Researcher: The target is a DUF4248 domain-containing protein from Prevotella sp.: MKTNRTFKRTELAMLYFPEIQPRSAWQKLREWICNNPQLHRLDQTGRRSFTPAEVSLIFEVLGEPDG

The starting binder is a nanobody, numbered sequentially along its chain: QVQLVESGGGLVQAGGSLRLSCAASGNLANRFVMGWYRQTPGSQRELVATILSVDGSYAGNTNYVDSVKGRFTISGDNAKNTVYLQMSSLKPEDTAVYYCNLWSADIRRHEEYSYWGQGTQVTVSS

Predicted complex (target, then binder):
């Protein structure tokens, strides 16, 4: 378990892609989530945030944003 | 590179069991997802189950499609770099070619790697 808090989708995306606009960062992160076998079920219509467990899974699967 | 070798498919009667194996070899990343997919003629491959490996250990972060929950179990053997799909209470609807997949990514480097096995036929007779 690498985190214990909820992240908004753009907040999480900006951890991975801090040099681009929040909407673009989310679009890029969403592509990685949708293409990943353990994460694609997290891509649900209307979702704006991820639970602590979901964030920890994303970090484990895609790698931590800051290493 | 990575090679995946599947085994364990075959013909089985409804209600029976099979265990599929997928042995991974080559230059494996520290973090990757192993999974099983299945495909019937005329359909897209369907995800069946996945398991996460981190630092040489299959730590038990697993996912299943709803139709196999309670019947199929994915597991890994760290020493053999092998992932298993234990299939129980098999139904004719489980008949398909089963493929092993290894997926790995480094999102900050924009790198993604995906490897597929050759597939193994599972046929469940009524």
């Amino acid at each position: 378990m690498k985190t214990n808090r909820t992240f908004k989708r753009t907040e999480l995306a900006m951890l991975y892609f801090p040099e681009i606009q929040p909407r673009s960062a989310w679009q890029k992160l969403r592509e990685w989530i949708c293409n990943n076998p353990q994460l694609h079920r997290l891509d649900q219509t209307g979702r704006r945030s991820f639970t602590p467990a979901e964030v920890s899974l994303i970090f484990e699967v895609l790698g931590e944003p800051d290493g | 590179q990575v090679q995946l070798v599947e085994s364990g498919g075959g013909l089985v009667q409804a209600g029976g069991s099979l265990r599929l194996s997928c042995a991974a070899s080559g230059n494996l990343a520290n973090r990757f997802v192993m999974g099983w997919y299945r495909q019937t003629p005329g359909s897209q491959r369907e995800l069946v189950a996945t398991i996460l490996s981190v630092d040489g250990s299959y730590a038990g972060n697993t996912n299943y499609v709803d139709s196999v929950k309670g019947r199929f179990t994915i597991s890994g053997d760290n020493a053999k770099n092998t992932v298993y799909l234990q299939m129980s209470s098999l139904k004719p609807e489980d008949t398909a070619v089963y493929y092993c997949n290894l997926w790995s990514a480094d999102i900050r480097r924009h790198e993604e790697y995906s490897y597929w096995g050759q597939g193994t036929q599972v046929t469940v007779s009524s």

Modeller: All structures and binding outcomes here are computed, not measured.

Researcher: My colleague thinks the binder with T50I and R108V binds more poorly than the starting design. Is that true?

Modeller: No, predicted binding is comparable, so the starting design remains the incumbent. Neither has a reliable pose from which to read contacts.

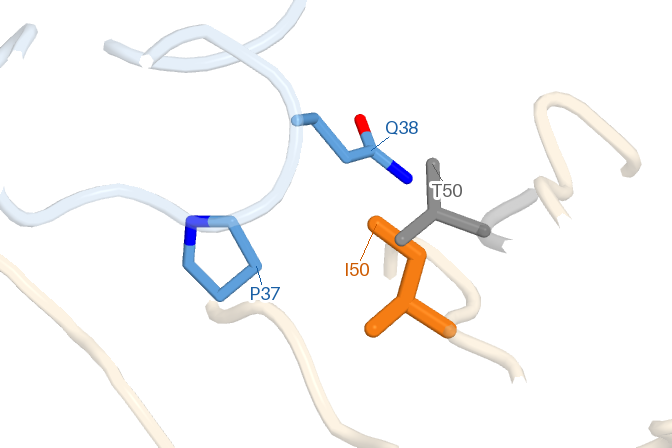
T50I near target Pro37 and Gln38, with the old side chain gray, the new one orange and target residues blue. The close-ups each come from a single predicted structure, whose polar contacts are dashed; some don't hold up in repeat predictions, and the text doesn't count them.

Researcher: True or false: R31W in CDR1 with I107F in CDR3 would cost some binding.

Modeller: True, predicted binding falls. Both mutations add aromatic bulk, but the binder's placement stays uncertain, leaving the cause unclear.

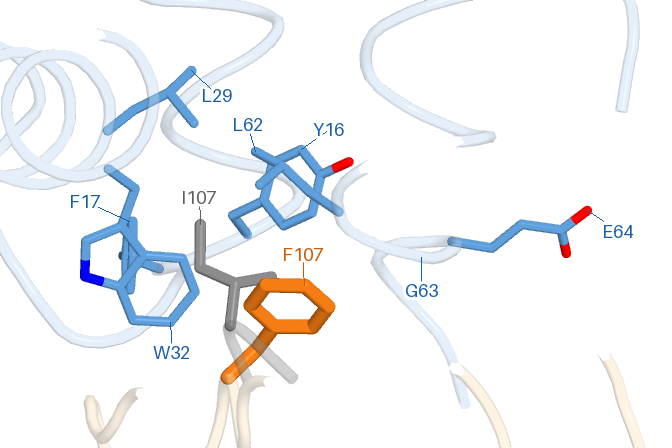
I107F near target Tyr16, Trp32 and Leu62.

Researcher: Say we engineer in R31H and, in CDR2, T50K. Gain, loss or no real change?

Modeller: A predicted loss. A positive charge effectively moves between binder loops, but no dependable contacts explain the result.

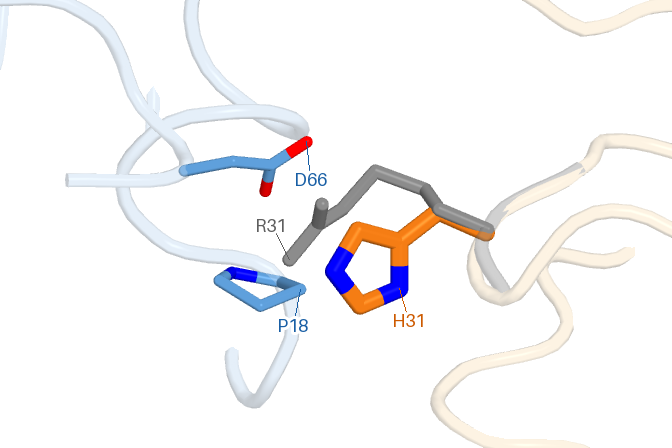
R31H near target Pro18 and Asp66, with the old binder overlaid on the new pose.

Researcher: Is complex formation favoured or disfavoured by R31Q with L52E?

Modeller: Disfavoured, in the prediction. The binder becomes more negative and loses a hydrophobic CDR2 side chain, though without a settled pose I cannot blame either change.

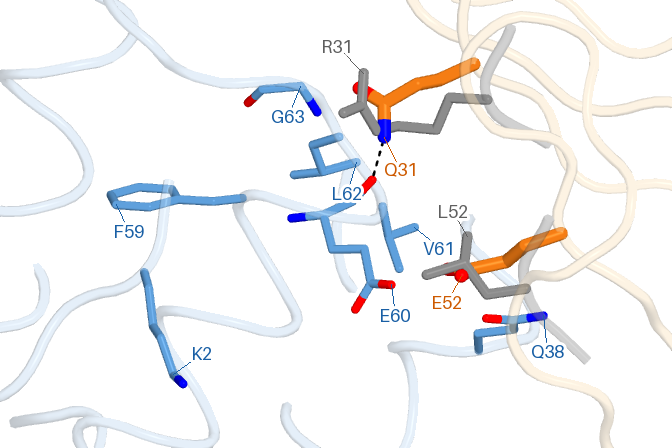
R31Q and L52E near target Gln38, Glu60 and Val61.

Researcher: My colleague expects R31W with E111F to bind more poorly than the incumbent. Your opinion?

Modeller: The prediction agrees. These aromatics in CDR1 and CDR3 leave the pose unresolved. Every losing step so far replaces binder Arg31, but never alone.

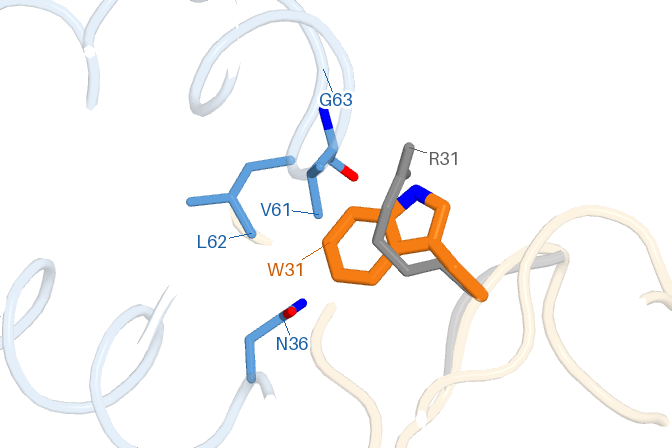
R31W near target Val61 and Leu62, with the old binder overlaid on the new pose.

Researcher: True or false: I107L with S114N, both in CDR3, would cost binding.

Modeller: False; predicted binding improves greatly, making this the incumbent. A credible pose emerges, with binder Leu107 against target Tyr16, Trp32 and Gly63. Binder Asn114 makes no consistent contact, so leucine is the likelier cause. It branches farther from the backbone than isoleucine, which may suit this aromatic patch.

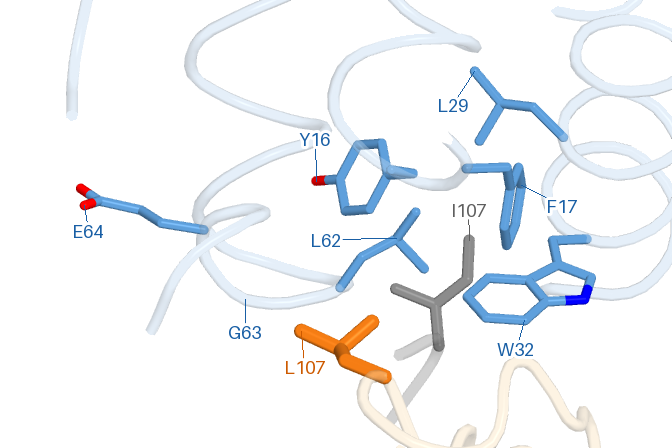
I107L near target Tyr16, Trp32 and Gly63.

Researcher: Say we add I51F and L52A in CDR2. Gain, loss or no real change?

Modeller: A large predicted loss. Binder Leu52 rests against target Glu60 and Val61, whereas alanine only grazes target Gln38, as binder residue 51 does before and after. Losing leucine's reach probably hurts, despite a new contact between binder Tyr37 and target Pro37.

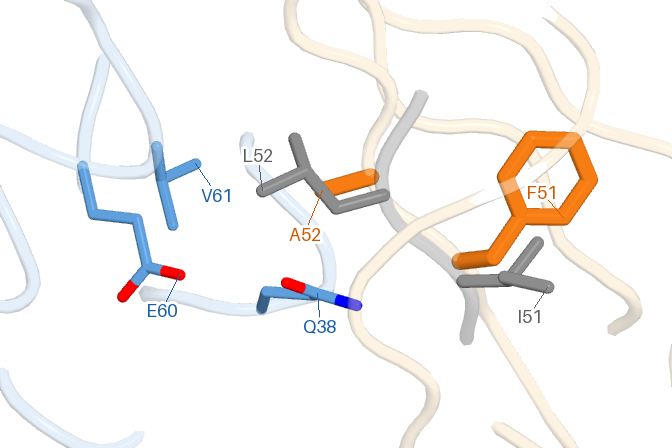
L52A and I51F near target Gln38, Glu60 and Val61.

Researcher: Do T50E and L107K favour or disfavour the complex?

Modeller: They strongly disfavour it in the model, and no reliable pose remains. Binder Thr50 normally contacts target Pro37 and hydrogen-bonds to target Gln38. Both mutations put charge at packed positions, where shedding water is probably costly.

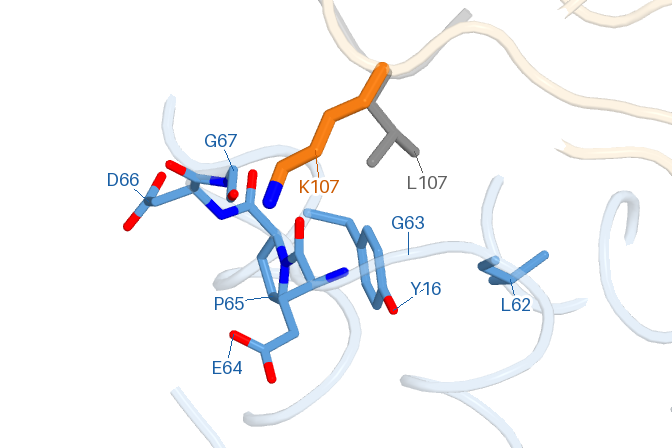
L107K near target Tyr16, Leu62 and Gly63, with the variant overlaid on the earlier pose.

Researcher: Is my colleague right that H110Q with E112Q, in CDR3, weakens binding?

Modeller: No, predicted binding is stronger, and both mutations join the incumbent. Binder Gln110 keeps histidine's contact with target Phe17 and hydrogen bonds to target Glu19 and Lys28; it loses packing against Lys28 but adds a bond to the target's Tyr16 backbone. Binder Gln112 still meets target Trp32 and Asn35, without a negative charge beside target Glu31. The added bond, the relieved repulsion or both could help.

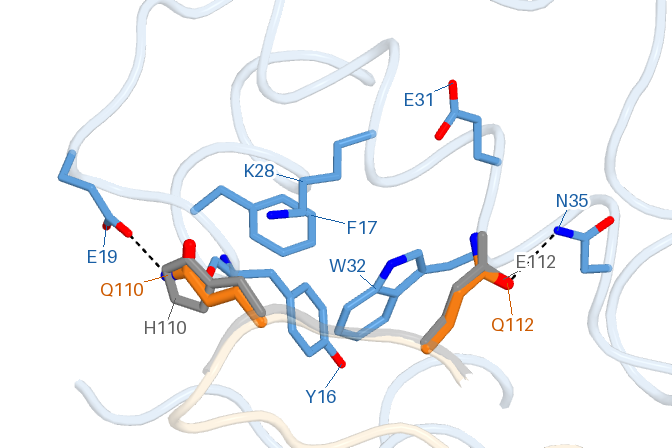
H110Q and E112Q near target Tyr16, Glu19, Glu31 and Asn35.

Researcher: True or false: R31E with W103R would cost binding.

Modeller: True, predicted binding drops sharply and the pose becomes uncertain. In CDR3, binder Trp103 spans target Trp32, Asn35, Asn36, Pro37 and Leu62, a surface arginine may cover poorly. Binder Arg31 donates a hydrogen bond to the target's Glu60 backbone, which a glutamate side chain cannot do.

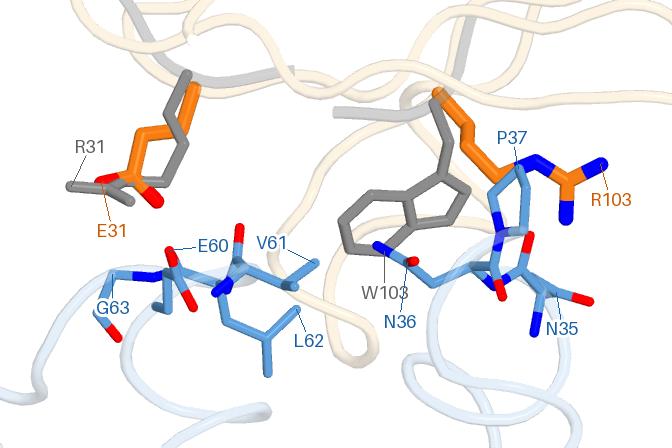
W103R and R31E near target Pro37, Glu60 and Leu62, with the variant overlaid on the earlier pose.

Researcher: Suppose we introduce V33Y and L107E. Gain, loss or neither?

Modeller: A large predicted loss, with no trustworthy placement. Binder Val33 in CDR1 sits against target Pro37 and Gln38, where tyrosine may be too bulky. Glutamate also puts charge in the hydrophobic spot that binder Leu107 fills.

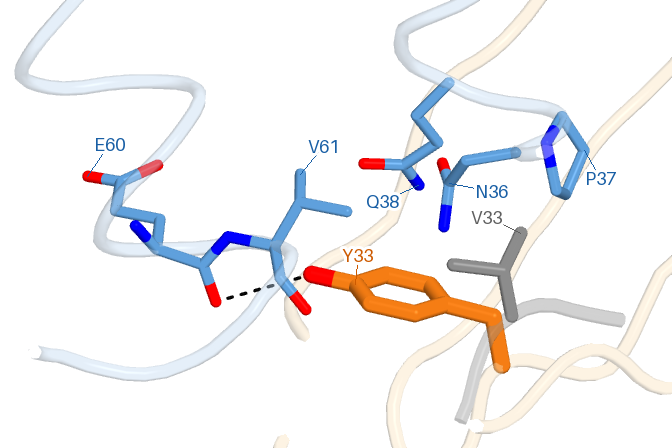
V33Y near target Pro37 and Gln38.

Researcher: Is complex formation favoured or disfavoured by S57N with D106N?

Modeller: Neither; predicted binding is similar, so the incumbent stays. Before and after, binder residue 57 in CDR2 has no stable contact and residue 106 in CDR3 only brushes target Trp32, which probably explains the tolerance.

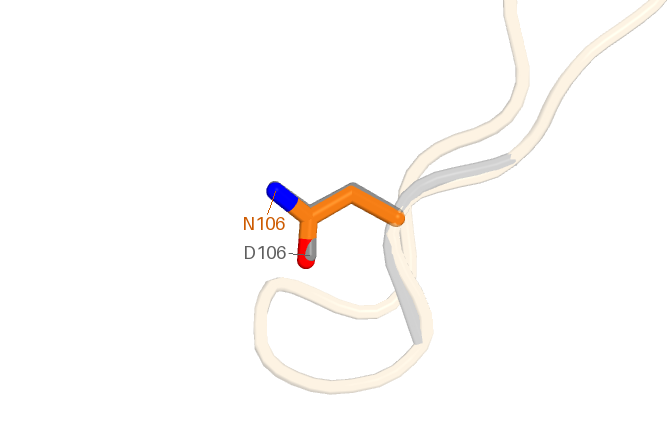
D106N, with no target residue close enough to draw.

Researcher: My colleague suspects D106N with L107I binds more poorly. Is that so?

Modeller: Yes, far more poorly in the prediction. Binder Ile107 still reaches target Tyr16 and Trp32, but trades Gly63 for Phe17 and Leu62. Binder Leu47, Thr50 and Trp103 lose packing against target Pro37, Gln38 and Trp32, respectively. Since D106N is tolerated in the previous step, isoleucine's shape probably unsettles the wider interface.

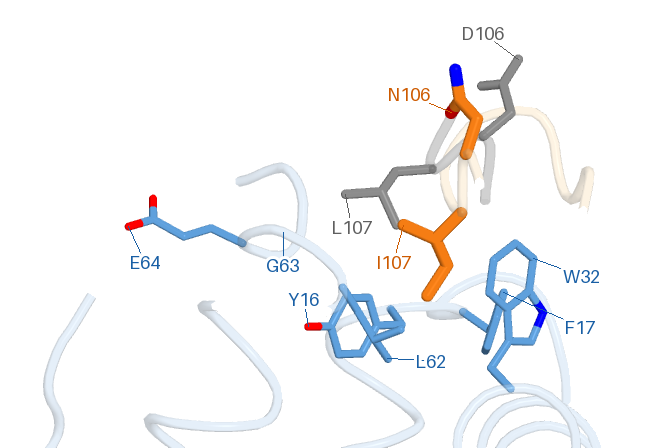
L107I and D106N near target Tyr16, Phe17 and Trp32.

Researcher: True or false: R31Q with T50I would sacrifice some binding.

Modeller: True, the predicted loss is large, and the pose is no longer dependable. Isoleucine lacks the hydroxyl that binder Thr50 offers target Gln38, and glutamine may not reach the target's Glu60 backbone as arginine does. T50I looks harmless in the first step, but that design has no clear pose to lose.

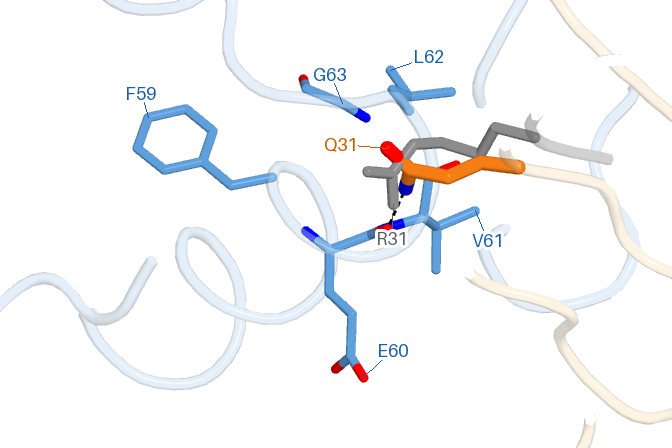
R31Q near target Glu60, Leu62 and Gly63.

Researcher: Say we make W103F and Q110R. Gain, loss or no real change?

Modeller: A predicted loss. The binder's smaller Phe103 misses target Trp32 and Leu62. Binder Arg110 forms a salt bridge with target Glu19 but gives up hydrogen bonds to target Tyr16 and Lys28. Binder Leu47 and Thr50 also slip off target Pro37. Either mutation could be responsible.

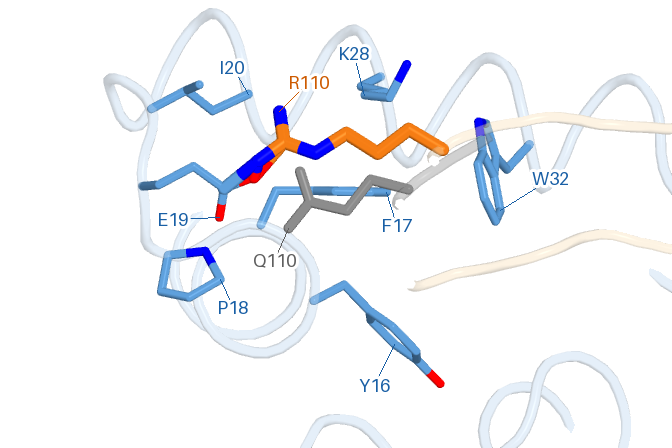
Q110R near target Tyr16, Phe17 and Glu19.

Researcher: Is the complex favoured or disfavoured by L107P with Q112N?

Modeller: Strongly disfavoured, by prediction. Binder Pro107 loses target Gly63, the shorter binder Asn112 loses target Asn35, and binder Gln110 no longer bonds to the target's Tyr16 backbone. Proline's rigidity and asparagine's reduced reach may both contribute.

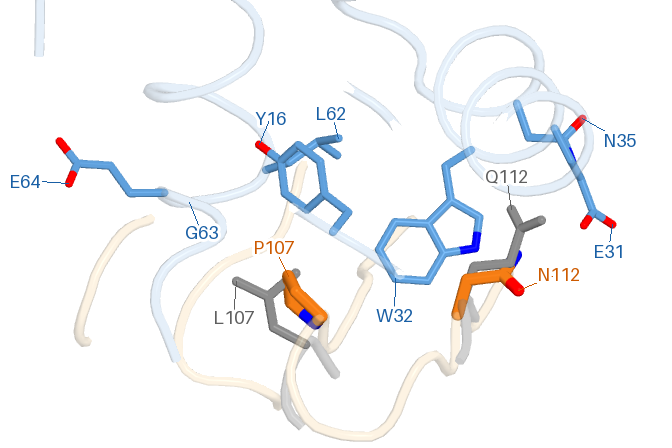
L107P and Q112N near target Trp32, Asn35 and Gly63.

Researcher: My colleague thinks W103Y with A105F binds more poorly than the incumbent. Do you agree?

Modeller: No, predicted binding is comparable, and the incumbent stays. Binder Tyr103 loses target Trp32 and Leu62, but binder Phe105 covers both, plus target Val61, where alanine meets only Trp32. That suggests compensation within CDR3, although other contacts shift too.

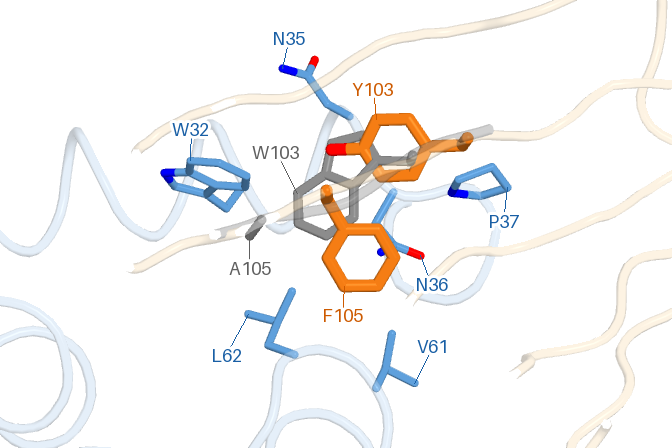
W103Y and A105F near target Trp32, Val61 and Leu62.

Researcher: Which design is best overall?

Modeller: The one carrying I107L, H110Q, E112Q and S114N, predicted to bind far better than the start: QVQLVESGGGLVQAGGSLRLSCAASGNLANRFVMGWYRQTPGSQRELVATILSVDGSYAGNTNYVDSVKGRFTISGDNAKNTVYLQMSSLKPEDTAVYYCNLWSADLRRQEQYNYWGQGTQVTVSS

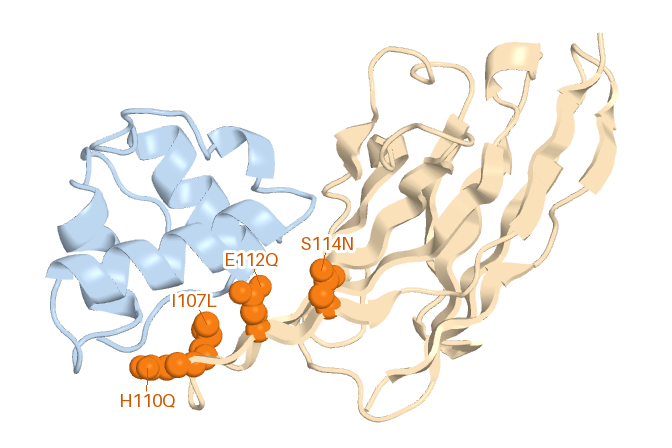
The final complex, with the target pale blue, the binder pale orange and the mutated side chains as orange spheres.

Researcher: What does this target want from a binder?

Modeller: The predictions favour hydrophobic cover around target Trp32, with leucine at binder position 107 and tryptophan at 103, or Tyr103 paired with Phe105. They favour neutral hydrogen-bonding glutamines at binder positions 110 and 112, facing target Glu19 and Asn35.

Outside CDR3, they favour the binder's compact Val33 and Thr50 against target Pro37 and Gln38, and its longer Arg31 and Leu52 along target Glu60 to Gly63, supported by framework Leu47 and Asn61.

They argue against charge, isoleucine or proline at binder position 107, replacing Arg31, putting charge at 50 or 103, and shortening 52 or 112. Because the mutations come in pairs, each single-position preference remains an inference.